# A nanobody against a MazG-like domain

An arginine on one of the target's helices stands between two kinds of surface, with a cluster of glutamates on one side and a patch of aromatic and aliphatic side chains on the other. The target is an NTP pyrophosphohydrolase MazG-like domain-containing protein, and the binder is a nanobody. All structures and binding outcomes here are computed predictions, and none comes from an assay.

Target sequence: MDLKELQEFVDKWIKTIGETDWTRWNYFSRLVEEVGEVGEVLSIKEGHKKHKKPEDFDLEVELGDILFVTSALANKLGYDLNKCFEKVKKKLDSEFGELS

Starting nanobody: QVQLQESGGGSVQPGGSLTLSCAASGYRSSRRAMGWFRQAPGKENEGVAAIETFGGITTYADSVKGRFTISRDNAKDTVYLRMNSLKPEDTAIYYCASGRWSSLKEIAYAYWGQGTQVTVSS

The predicted pose of the binder on its target:
Amino acid sequence: MDLKELQEFVDKWIKTIGETDWTRWNYFSRLVEEVGEVGEVLSIKEGHKKHKKPEDFDLEVELGDILFVTSALANKLGYDLNKCFEKVKKKLDSEFGELS
Amino acid sequence: QVQLQESGGGSVQPGGSLTLSCAASGYRSSRRAMGWFRQAPGKENEGVAAIETFGGITTYADSVKGRFTISRDNAKDTVYLRMNSLKPEDTAIYYCASGRWSSLKEIAYAYWGQGTQVTVSS
Repeated sequence: MDLKELQEFVDKWIKTIGETDWTRWNYFSRLVEEVGEVGEVLSIKEGHKKHKKPEDFDLEVELGDILFVTSALANKLGYDLNKCFEKVKKKLDSEFGELS
Repeated sequence: QVQLQESGGGSVQPGGSLTLSCAASGYRSSRRAMGWFRQAPGKENEGVAAIETFGGITTYADSVKGRFTISRDNAKDTVYLRMNSLKPEDTAIYYCASGRWSSLKEIAYAYWGQGTQVTVSS
């Protein structure tokens, strides 16, 4: 699945299943929540924070949820994630040289 | 996996009130949205109210707006449905459901409780 396919999947999923009238600020807030969940899971799994049911947390799913919500926000803003990352890649190549 | 258990159902007279509870456990990523649905005898399952776990965005069916309130207590992993001004038409089995995105569509929910009966009769 490439980033275009991901954005198309997320757009269809939200329109079909999610049925939300969310603003770009609602998607941003949800993204912050997902990032916070990754932090909580890392703290629990690495013994920095106690939780009575650590098995209720799945780091791979939490990382996937960040990707899902980032795609939803990009769709709401009308951005192409491939183009977004290509801008970052071009800056990296310019500053550090292409890797091969 | 997610486990959901409803409670608080019963019989009341028209105009009465009830509060339903839904205790949830299991994967938190599968409980980011919670909903209440109901099924009256001989009718299709109907979305009643839904809530997002963060930020508290709520959605209500038109038939219950102003009478029902969905809320949650994150410390207890519990969602509530306070039902006021109950009518005979509200008689149904009420189901708690969990998913990732709040919706009144039952397709949005992967996990379901066993249901609790609410009966409104004079």

Numbering runs sequentially along each chain, without an antibody scheme. The arginine is target Arg30. Each round makes substitutions in the binder and compares the result with the reference, the best design so far.

## The CDR1 and CDR3 loops

Round 1 changes tyrosine 27 to histidine in CDR1 and alanine 108 to phenylalanine in CDR3. Predicted association is strongly disfavored relative to the reference. Tyr27 originally rests on target Asp56, and Ala108 on target Ile17. The variant yields no reliable pose, so neither substitution can be singled out.

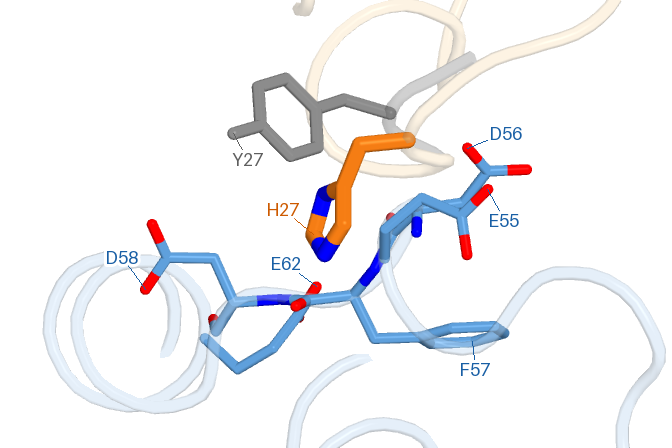
Tyrosine 27 to histidine, overlaid on the earlier pose near target Asp56 and Phe57, with the old side chain gray, the new one orange and target residues blue. Dashes in these pictures mark polar contacts in a single prediction; the text goes by what most predictions agree on, which may be fewer bonds.

Round 2 changes arginine 28 to lysine in CDR1 and serine 103 to glutamate in CDR3. Modelled binding badly underperforms the reference. Arg28 had formed salt bridges with target Glu37 and Glu40 and lain against Phe57, while Ser103 grazed target Glu19. An added acid there could be repelled, but the pose is again too uncertain to tell.

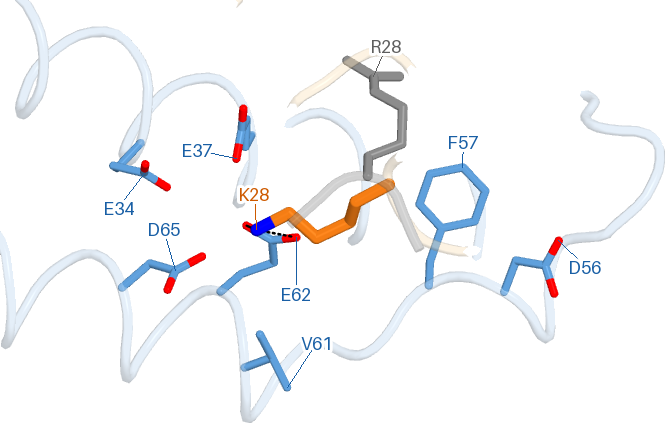
Arginine 28 to lysine, with target Glu37, Asp56 and Phe57.

Round 3 changes serine 29 to lysine and arginine 32 to lysine, both in CDR1. The variant is predicted to engage the target more strongly and becomes the reference. Where serine only brushed the surface, Lys29 forms salt bridges with target Glu34, Glu37, Glu62 and Asp65. Lys32 keeps the bridges to target Glu33 and Glu34 and trades Glu62 and Asp65 for Glu37. An extra positive charge among these acids plausibly explains the gain, though the substitutions arrive together.

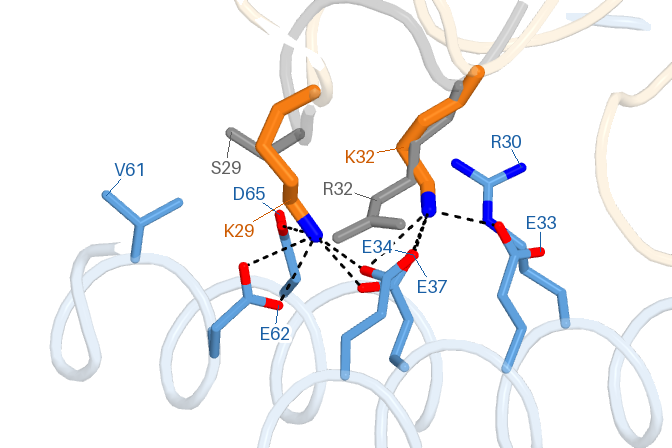
Serine 29 to lysine and arginine 32 to lysine, with target Glu33, Glu34, Glu37, Glu62 and Asp65.

## The acidic cluster and the central arginine

Round 4 changes lysine 29 to serine and, in CDR2, glutamate 52 to tyrosine. Computed association is disfavored relative to the reference. Position 29 loses its salt bridges, and Tyr52 replaces a salt bridge to target Arg30 with hydrogen bonds to Arg30 and Glu33. Either loss of charge pairing could be responsible.

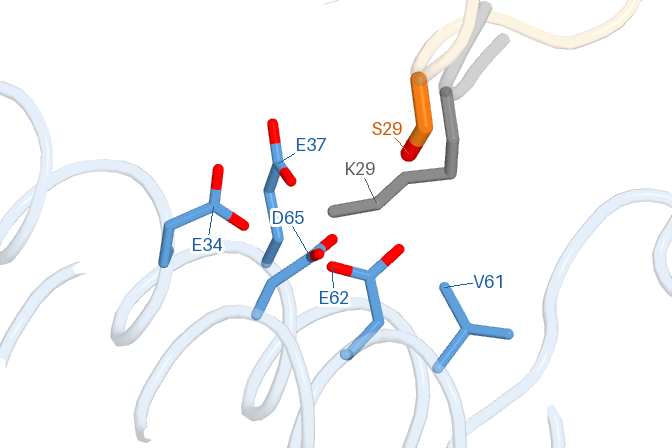
Lysine 29 to serine, with target Glu34, Glu37, Glu62 and Asp65.

Round 5 changes glycine 26 to histidine in CDR1. Predicted binding underperforms the reference. Glycine skimmed target Asp56, and histidine finds no lasting contact. Nearby, binder Arg28 loses target Glu37, Phe57 and Glu62, which suggests that the loop relies on glycine's backbone freedom.

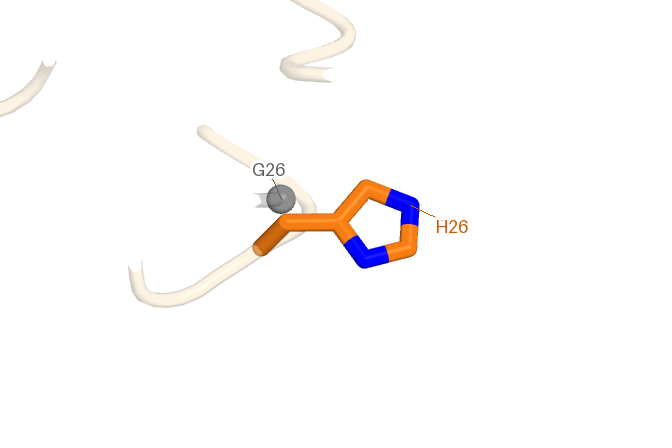
Glycine 26 to histidine, with the old binder overlaid on the new pose and no target residue near enough to draw.

Round 6 changes glutamate 52 to serine and phenylalanine 54 to tyrosine in CDR2. The variant is expected to engage the target far less strongly than the reference. Ser52 gives up target Arg30 and Trp22 for a hydrogen bond to Glu33, on which Tyr54 still rests. The pose shifts, and binder Lys29 loses target Glu34 and Asp65. The new hydrogen bonds seem a poor exchange for salt bridges.

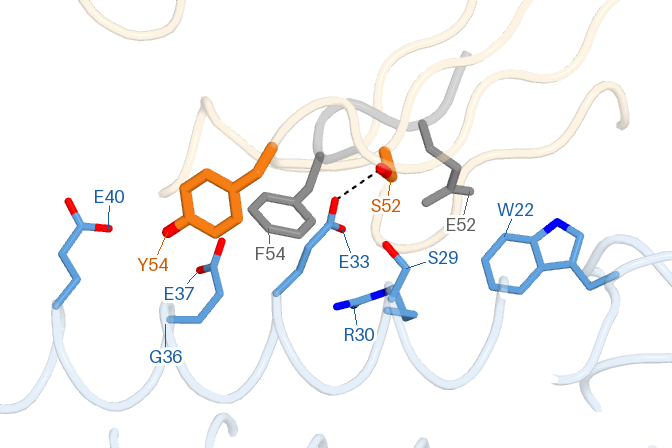
Glutamate 52 to serine and phenylalanine 54 to tyrosine, with target Trp22, Arg30 and Glu33.

## The aromatic patch and its neighbors

Round 7 changes tryptophan 101 to phenylalanine and serine 103 to alanine in CDR3. Predicted association is favored, and this pair joins the reference. Phe101 keeps tryptophan's contacts with target Trp13, Trp22, Arg30 and Phe68, releases Gly18 and Tyr27, and adds Ile17. Ala103, like serine, makes only glancing contact. The smaller ring may fit the patch more easily, but its share of the gain is not isolated.

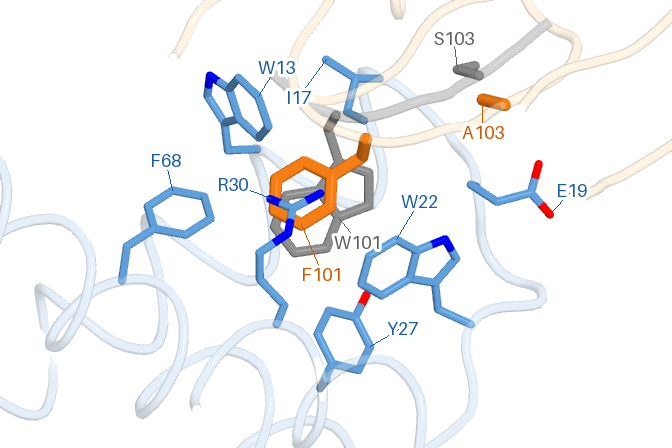
Tryptophan 101 to phenylalanine and serine 103 to alanine, with target Trp13, Ile17, Trp22 and Phe68.

Round 8 changes lysine 29 to threonine and, in CDR3, isoleucine 107 to tryptophan. Modelled binding falls far below the reference. Thr29 still touches target Val61 and Glu62 but cannot form salt bridges. Trp107 hardly meets target Thr16 and Ile17, against which isoleucine sat closely. Both losses may contribute.

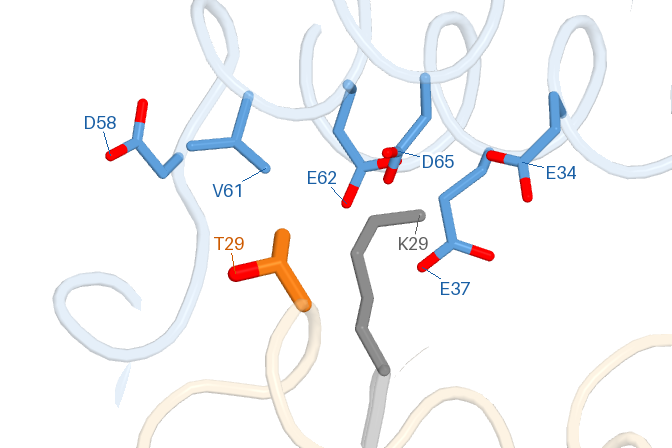
Lysine 29 to threonine, with target Glu34, Glu37, Val61, Glu62 and Asp65.

Round 9 changes phenylalanine 101 to leucine and leucine 104 to phenylalanine in CDR3. The variant is predicted to engage less strongly than the reference. Leu101 gains target Ile14 but loses Arg30 and Phe68, so it may fill the patch less well. Position 104 goes from grazing target Glu19 to no stable contact.

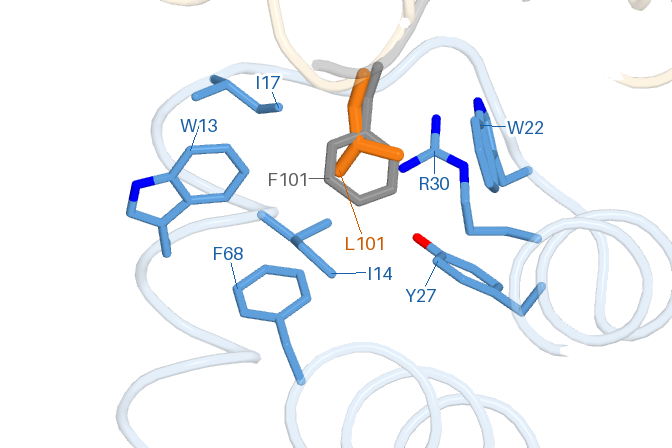
Phenylalanine 101 to leucine, with target Trp13, Ile14, Trp22, Arg30 and Phe68.

Round 10 changes arginine 100 to aspartate in CDR3 and phenylalanine 101 to leucine. Computed association is strongly disfavored relative to the reference. Leu101 again misses target Arg30 and Phe68. Asp100 keeps a backbone hydrogen bond with target Arg30 but leaves Trp13, and binder Lys29 loses target Glu34 and Glu37. The steeper drop than in round 9 suggests that a negative charge is unwelcome so near the acids.

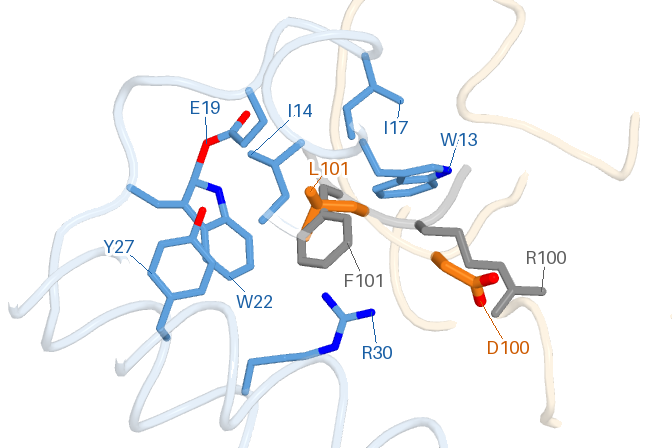
Arginine 100 to aspartate and phenylalanine 101 to leucine, with target Trp13, Trp22 and Arg30.

Round 11 changes glutamate 52 to isoleucine and phenylalanine 54 to leucine. Predicted binding underperforms the reference. Ile52 still meets target Trp22 and Leu54 still meets target Glu33, but the salt bridge to target Arg30 is gone. Rounds 4 and 6 share this loss, which suggests that the bridge matters, although none removes it alone.

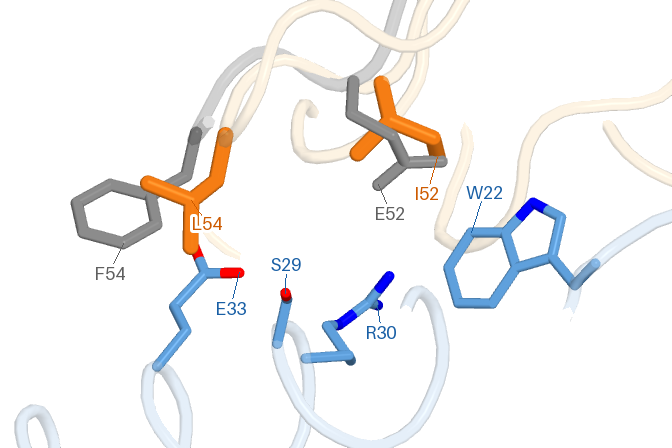
Glutamate 52 to isoleucine and phenylalanine 54 to leucine, with target Trp22, Arg30 and Glu33.

## The rim and floor of the patch

Round 12 changes alanine 108 to leucine. The variant is expected to engage far less strongly than the reference. Leucine touches target Ile17 as alanine did, but binder Phe101 loses Ile17 and binder Ile107 loses target Thr16. The added bulk probably props CDR3 away from the helix.

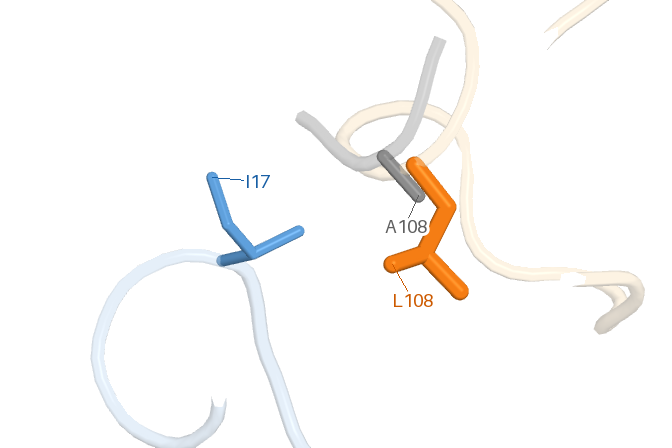
Alanine 108 to leucine, with target Ile17.

Round 13 changes lysine 32 to arginine and phenylalanine 101 to methionine. Predicted association is on par with the reference, which stays. Arg32 keeps the bridges to target Glu34 and Glu37 but drops Glu33. Met101 exchanges target Arg30 and Phe68 for Ile14, Glu19 and Tyr27. A long, flexible hydrophobic chain can apparently stand in for the ring, unless the two substitutions offset each other.

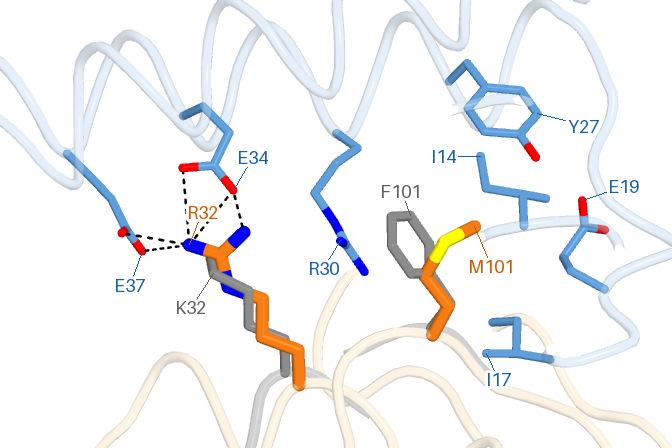
Lysine 32 to arginine and phenylalanine 101 to methionine, with target Ile14, Tyr27, Arg30, Glu34 and Glu37.

Round 14 changes alanine 103 to valine. Modelled binding parallels the reference, and alanine stays. Valine rests on target Glu19, which alanine only brushed. A little more hydrocarbon against a charged loop residue seems to add nothing.

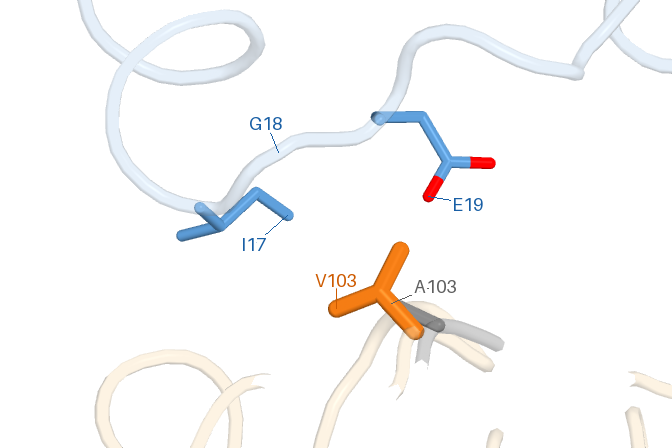
Alanine 103 to valine, with target Ile17, Gly18 and Glu19.

Round 15 changes phenylalanine 101 to threonine. The variant is predicted to engage less strongly than the reference. Thr101 keeps target Trp13 and Ile17 and hydrogen-bonds to Glu19, but loses Trp22, Arg30 and Phe68. A short polar side chain probably leaves too much of the patch uncovered.

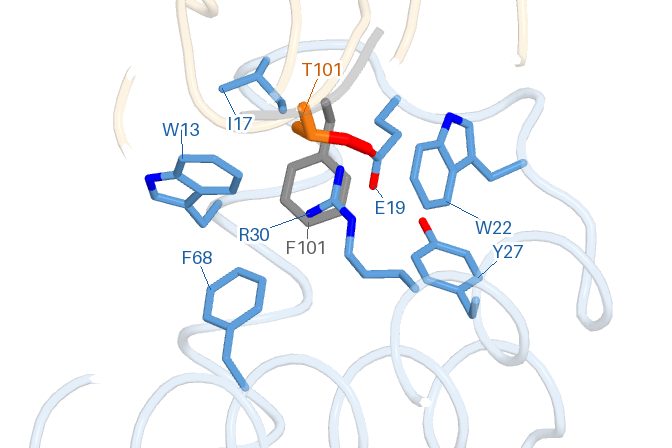
Phenylalanine 101 to threonine, with target Trp13, Glu19, Trp22, Arg30 and Phe68.

Round 16 changes serine 102 to proline in CDR3. Computed association is favored, and proline enters the reference. Serine only skimmed target Trp22, whereas proline sits against it. Binder Ile57 also regains Trp22 and binder Arg100 bridges to target Asp65, while Phe101 releases target Arg30. Proline commonly pairs well with aromatic rings, and it may also stiffen the loop in a useful shape.

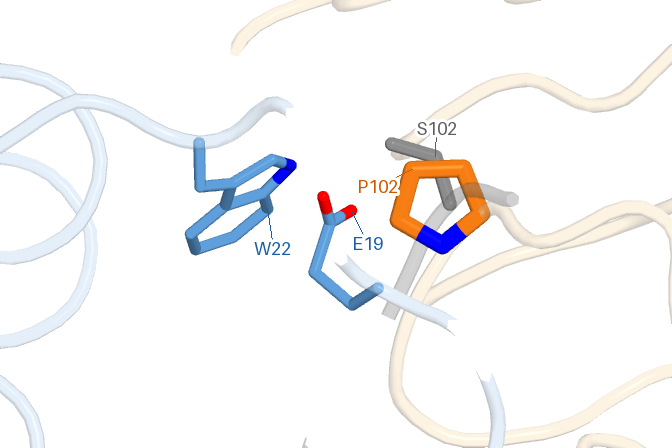
Serine 102 to proline, with target Glu19 and Trp22.

## The edges of the interface

Round 17 changes lysine 32 to arginine and alanine 103 to arginine. Predicted binding underperforms the reference. Arg32 keeps lysine's salt bridges but brings its charge close to target Arg30. Arg103 goes from resting on target Gly18 to hydrogen-bonding with its backbone and touching Ile17 and Thr20, while binder Phe101 loses target Glu19. Since Arg32 is tolerated in round 13, crowding at position 103 may be the cause, though the contacts do not settle it.

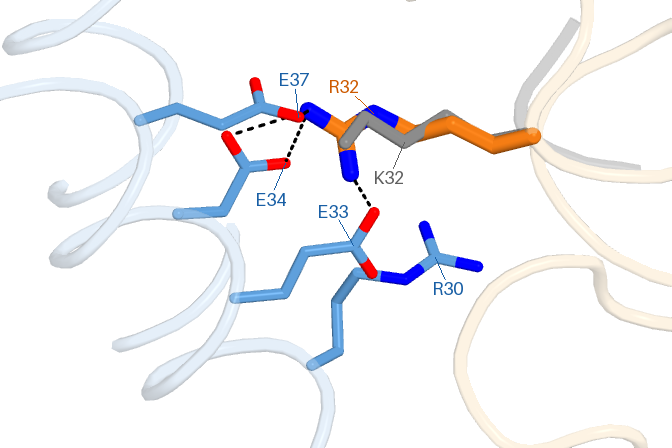
Lysine 32 to arginine, with target Arg30, Glu33, Glu34 and Glu37.

Round 18 changes isoleucine 107 to histidine and alanine 108 to tryptophan. The variant is expected to engage far less strongly than the reference. Both new residues hydrogen-bond to the backbone of target Ile17, and Trp108 spreads onto Trp13, Gly18 and Thr20. However, position 107 loses target Thr16, binder Arg100 loses Trp13 and Phe101 loses Ile17. As in round 12, bulk at 108 appears to displace its neighbors.

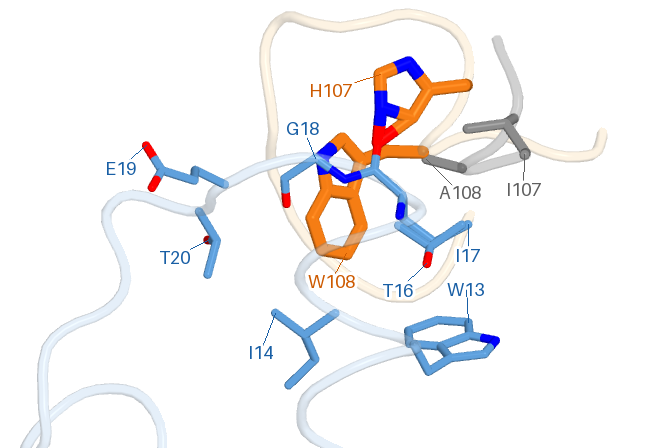
Isoleucine 107 to histidine and alanine 108 to tryptophan, with target Trp13, Thr16, Ile17 and Gly18.

Round 19 changes tyrosine 27 to histidine. Predicted association is on par with the reference, and tyrosine stays. Either ring rests on target Asp56. This tolerance points to Phe108 as the likelier problem in round 1, although the surrounding design differs.

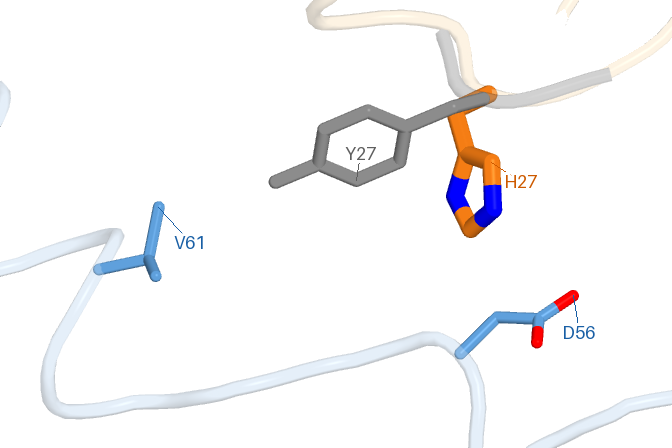
Tyrosine 27 to histidine, with target Asp56 and Val61.

## What the target wants

The best design is the round 16 reference, carrying Lys29, Lys32, Phe101, Pro102 and Ala103. It is predicted to bind far better than the starting nanobody, with a confidently modelled interface.

Final nanobody: QVQLQESGGGSVQPGGSLTLSCAASGYRKSRKAMGWFRQAPGKENEGVAAIETFGGITTYADSVKGRFTISRDNAKDTVYLRMNSLKPEDTAIYYCASGRFPALKEIAYAYWGQGTQVTVSS

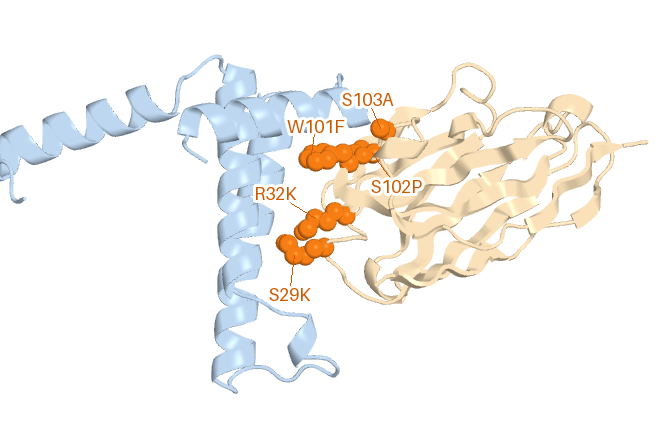
The final complex, with the target pale blue, the binder pale orange and side chains that differ from the start as orange spheres.

The predictions favor positive charge at binder positions 28, 29 and 32, facing target Glu33, Glu34, Glu37, Glu40, Glu62 and Asp65. They also support keeping Arg100 near target Asp65, and Glu52 as a partner for target Arg30. Much of this evidence comes from paired substitutions.

On the patch formed by target Trp13, Ile14, Ile17, Trp22 and Phe68, they favor a sizeable hydrophobic residue at binder position 101, phenylalanine or possibly methionine, followed by proline against Trp22. At the rim they favor Ile107, a small residue at 103 and alanine at 108.

The changes they disfavor are bulk at 108, a short polar residue at 101, histidine in place of Gly26 and, less certainly, acids at 100 or 103. Extra contacts from one side chain bring no predicted benefit here when they cost its neighbors their hold on the target.